# Mutations in a minibinder against a BolA-like protein

The starting design was a helical minibinder of 75 residues, with its second and third helices set against a eukaryotic BolA-like protein. All structures and binding outcomes described here came from computed predictions, not measurements.

Target sequence: MESTGGPVAETIQRKIRTGAEPQHLEIVNESYMHNVPKGSETHFRVVVVSKKFEGMPLIKRHKLIYGLLEEELASGVHALAIEAKTPAQWESSDQTPKTSPACRGGFGK

Starting design: SLKRLEKIVVRIMRKLMSEEEAREIAEQALKEKDLDSYFDDVFIFVRNNNPNVSDKELREKVELMKIFFKLKKAQ

Binder residues I25, Y38, D41, V42 and F45 gathered around I59 on a target helix. F45 also touched target L58 and H62, and D41 formed a salt bridge with target K63. Around this core, binder E21, Q28, I44 and P51 met target L58, P57, Y66 and A79, respectively, while binder N49 hydrogen-bonded to the strand backbone at target I82. All mutations below were made in the binder.

## E19I

With E19I, recognition of the target was predicted to continue essentially unaltered. Neither glutamate nor isoleucine made lasting target contact from this helix 2 position, so the added hydrophobic surface apparently had no partner. The starting design remained the current lead.

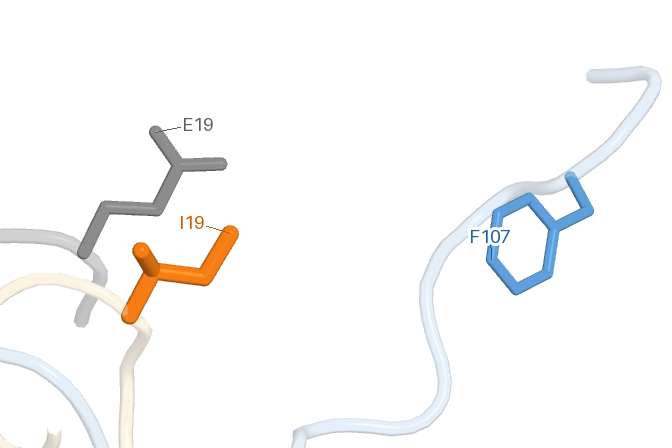
E19I is shown near target F107, with the old side chain gray, the new one orange and the target blue. In every panel, a dashed line is a polar contact in that particular model; the text counts only contacts that most of the models share.

## E21W and Y38W

When E21W and Y38W were applied, binding was expected to weaken. E21 in helix 2 had rested on target L58, and Y38 in helix 3 on target I59, but the variant could not be placed reliably. The bulky indoles may have crowded the interface, although neither could be blamed individually. Both were dropped.

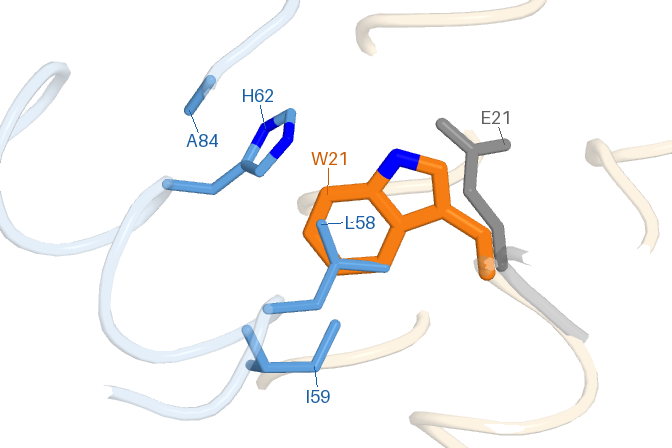
E21W is overlaid on the earlier pose with target L58, I59, H62 and A84.

## F45I

The F45I variant's affinity was estimated to be lower than that of the current lead. In helix 3, isoleucine kept the ring's contacts with target I59 and H62 but missed L58. Binder I25 and V42 also left target I59, and binder Q28 left target P57, suggesting that the shorter, branched side chain unsettled the surrounding packing.

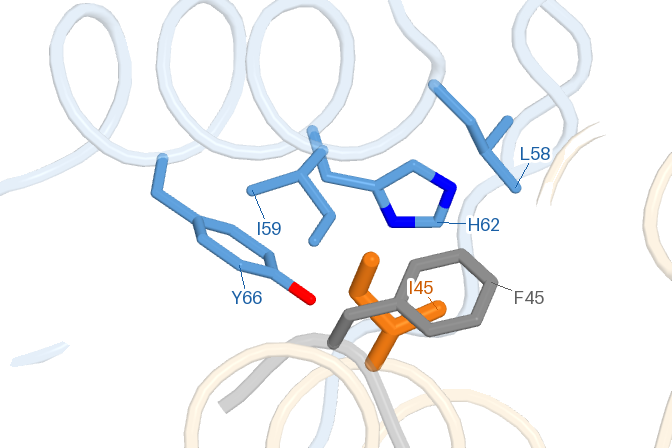
F45I is shown with target L58, I59, H62 and Y66.

## F45K

The F45K mutant looked like a large step backward in predicted binding. Phenylalanine had covered target L58, I59 and H62, whereas lysine yielded no dependable arrangement of the complex. Burying a charge against this largely nonpolar patch was probably costly, and F45 stayed.

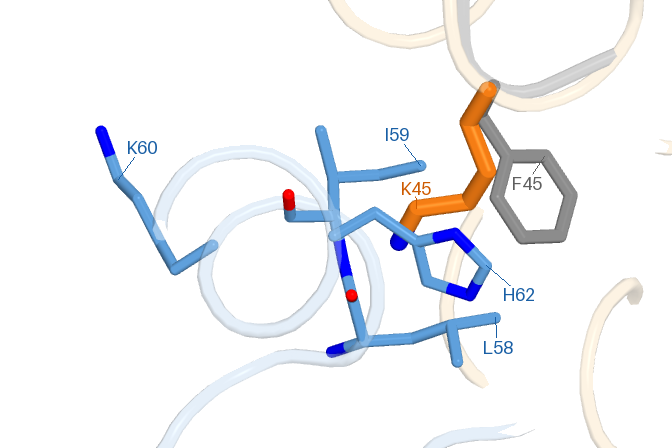
F45K is overlaid on the earlier pose with target L58, I59, K60 and H62.

## M13L

With M13L, predicted recognition stayed about the same. Neither side chain engaged the target consistently from helix 1, although the binder shifted and its F45 lost touch with target L58. The mutation was not carried forward.

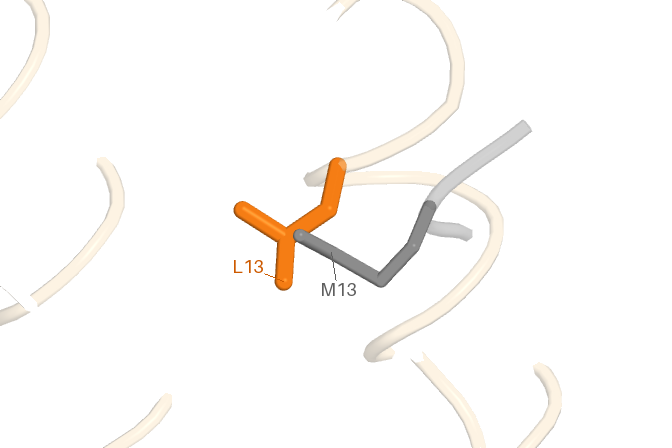
M13L is shown with no target residue close enough to draw.

## Y38E

When Y38E was applied, the modelled interaction weakened. Tyrosine had lain against target I59, and with glutamate the binder's placement became uncertain. A carboxylate was presumably a poor substitute for an aromatic ring beside that hydrophobic side chain, and Y38 was retained.

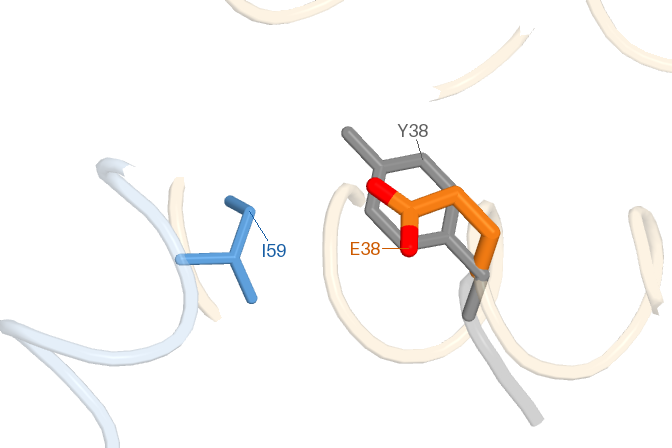
Y38E is shown with target I59.

## D41Q

The D41Q variant's estimated affinity fell below that of the current lead. Glutamine still touched target I59 from helix 3 but lost both the packing and the salt bridge that aspartate had made with target K63. The negative charge therefore appeared useful, and D41 was kept.

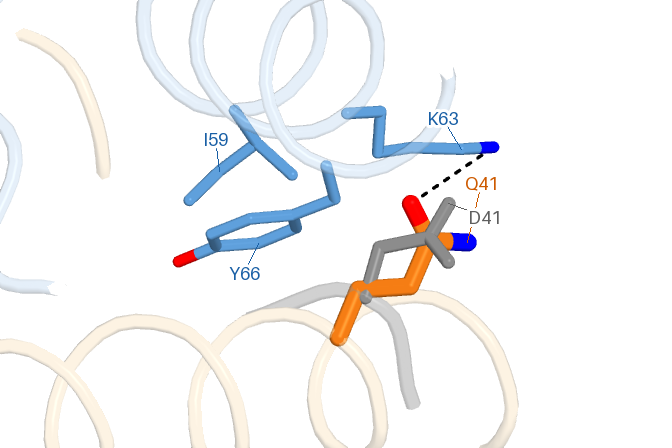
D41Q is shown with target I59, K63 and Y66.

## E24K

The E24K mutant looked like a setback in the predictions. E24 in helix 2 had only grazed target L58, yet the lysine variant had no trustworthy placement. So faint a contact did not explain the loss, though the charge reversal may have contributed.

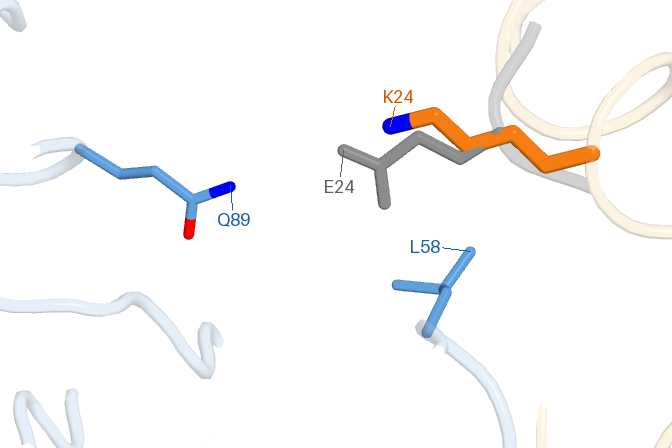
E24K is shown with target L58 and Q89.

## E24D

With E24D, recognition was predicted to improve. Where glutamate had merely brushed target L58, aspartate settled against it and hydrogen-bonded to its backbone. Binder N48 also gained a hydrogen bond to target Y66. Being one methylene shorter probably positioned the carboxylate to meet a backbone amide, a group often left unpaired at the start of a helix. This design became the current lead.

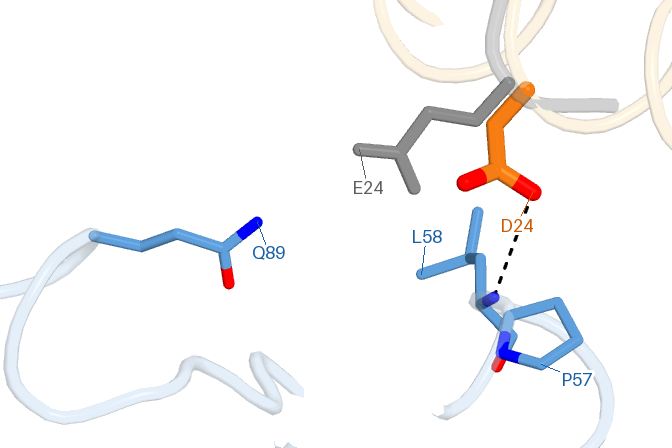
E24D is shown with target P57, L58 and Q89.

## Y38I and D41S

When Y38I and D41S were applied to the new lead, binding was expected to weaken sharply. Both original residues had touched target I59, and D41 had paired with target K63; the variant could not be positioned with confidence. Losing the ring and the charge together plausibly undermined the core, but their effects were not separable. Neither mutation was kept.

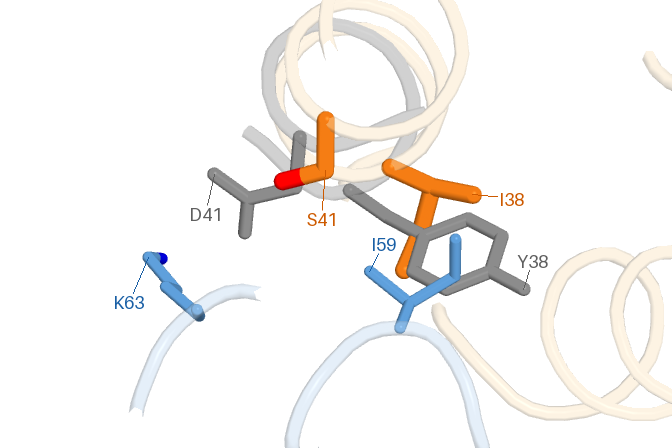
Y38I and D41S are shown with target I59 and K63.

## L64A

The L64A variant's affinity was estimated to be close to that of the current lead. This helix 4 position had no persistent target contact before or after. A backbone-to-backbone hydrogen bond appeared between binder N48 and target A81 without evident benefit, and the lead was unchanged.

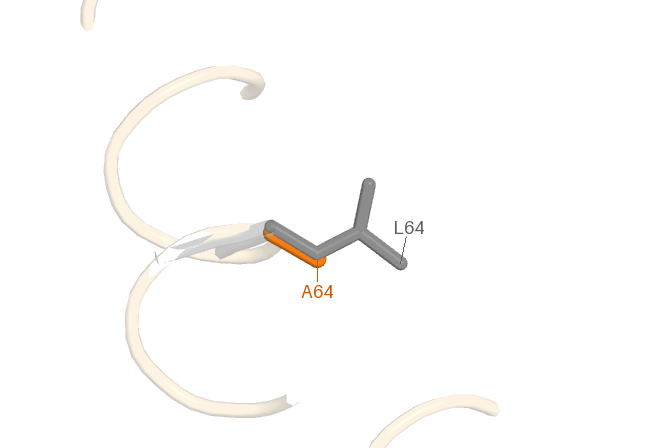
L64A is shown with the old binder overlaid on the new pose and no target residue close enough to draw.

## I25K and D41G

The mutant carrying I25K and D41G looked far poorer in predicted binding and was discarded. I25 in helix 2 and D41 had flanked target I59, with D41 also bridging to target K63, and no reliable complex emerged without them. Lysine brought charge to a nonpolar contact, while glycine removed the carboxylate and may have loosened helix 3. Either or both could have been responsible.

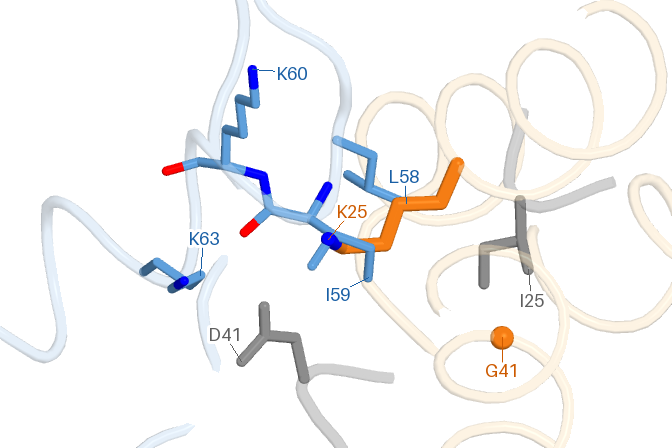
I25K and D41G are overlaid on the earlier pose with target L58, I59, K60 and K63.

## K15G

With K15G, computed recognition improved. Neither lysine nor glycine held a target contact from helix 1, but binder N49 newly rested against target A81. Any effect was presumably indirect, and the contacts did not reveal how it arose. K15G joined E24D in the current lead.

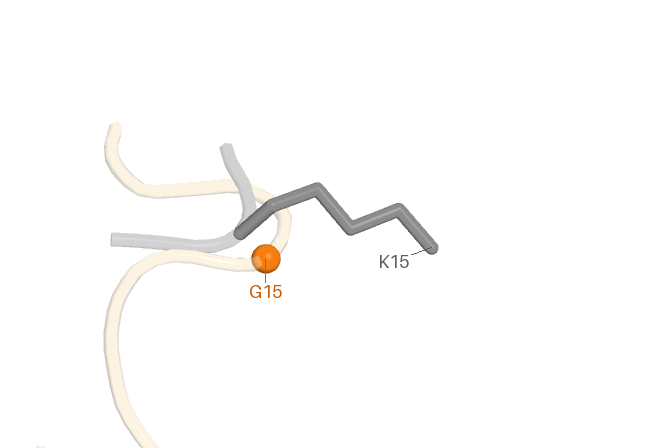
K15G is shown with no target residue close enough to draw.

## F45M

When F45M was applied, binding was predicted to strengthen. Methionine met the same target residues as phenylalanine, L58, I59 and H62, although binder I44 lost contact with target Y66. A long, flexible, nonpolar chain may have fitted this patch better than a rigid ring, with more reach than isoleucine and without lysine's charge. F45M was carried forward.

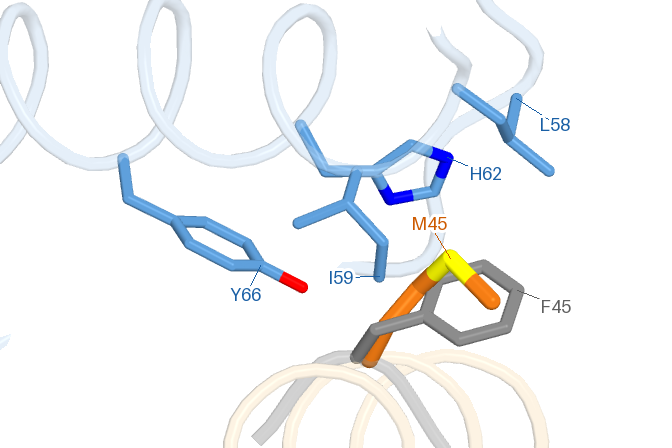
F45M is shown with target L58, I59, H62 and Y66.

## E19D and D24E

With E19D and D24E, affinity was estimated to be lower than that of the current lead. Position 19 remained without stable target contact. At position 24, glutamate hydrogen-bonded to target Q89 but gave up aspartate's packing against target P57 and L58 and its bond to the L58 backbone. Binder E20 lost its own bond to Q89, while binder I25 and P51 gained contacts with target L58 and A79, respectively. The earlier single mutation E24D pointed to the reversal as the likelier cause. Neither mutation was retained.

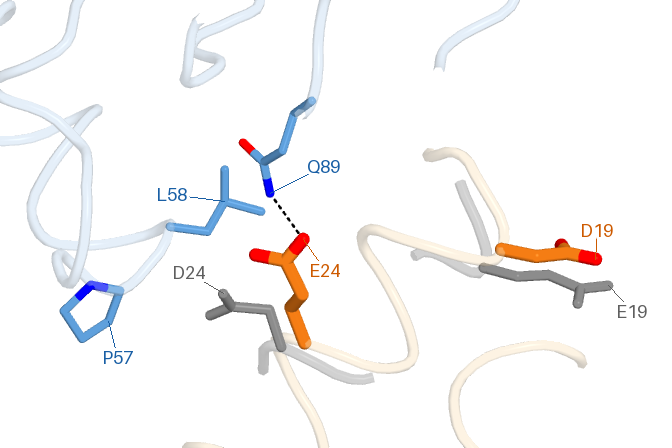
E19D and D24E are shown with target P57, L58 and Q89.

## V10K and E21A

The mutant carrying V10K and E21A looked like an improvement in predicted binding. Position 10 in helix 1 made no sustained target contact in either form, and A21 only skimmed target L58, against which E21 had rested. The binder shifted, its E20 formed a salt bridge with target K85, and its I44 and N48 settled onto target Y66. Binder N48 lost its hydrogen bond to Y66, and M45 lost contact with target L58. The smaller alanine may have allowed this repositioning, but neither mutation was tested alone. Both were kept.

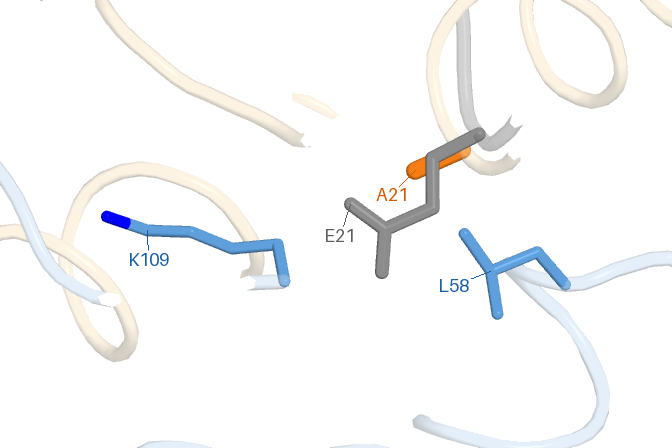
E21A is shown with target L58 and K109.

## V10K, K15G, E21A, E24D and F45M combined

The best design overall carried these five mutations. Its predicted binding was far better than that of the starting design, and its interface was modelled with confidence.

Final design: SLKRLEKIVKRIMRGLMSEEAARDIAEQALKEKDLDSYFDDVFIMVRNNNPNVSDKELREKVELMKIFFKLKKAQ

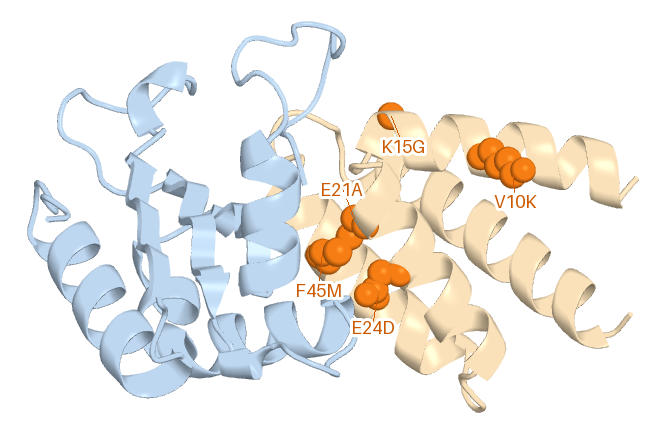
The whole final complex is shown with the target pale blue, the binder pale orange and side chains that differ from the start as orange spheres.

The predictions favored a largely nonpolar enclosure for target I59, built from binder I25, Y38, V42 and M45. At position 45, which also met target H62, methionine did best, followed by phenylalanine. They also favored two aspartates, D41 to pair with target K63 and D24 to reach the backbone of target L58.

The rim added contacts that were not tested individually. Binder E20 met target K85 and Q89, binder Q28 met target P57, and binder I44 and N48 covered target Y66. Binder N48 and N49 hydrogen-bonded to the target backbone at L80 and I82, respectively, and binder P51 lay against target H34 and A79.

The predictions argued against lysine or isoleucine at binder position 45, glutamate at 38, loss of the negative charge at 41, and a longer or positive side chain at 24. Tryptophans at 21 and 38 were disfavored as a pair, as was lysine at 25 together with glycine at 41.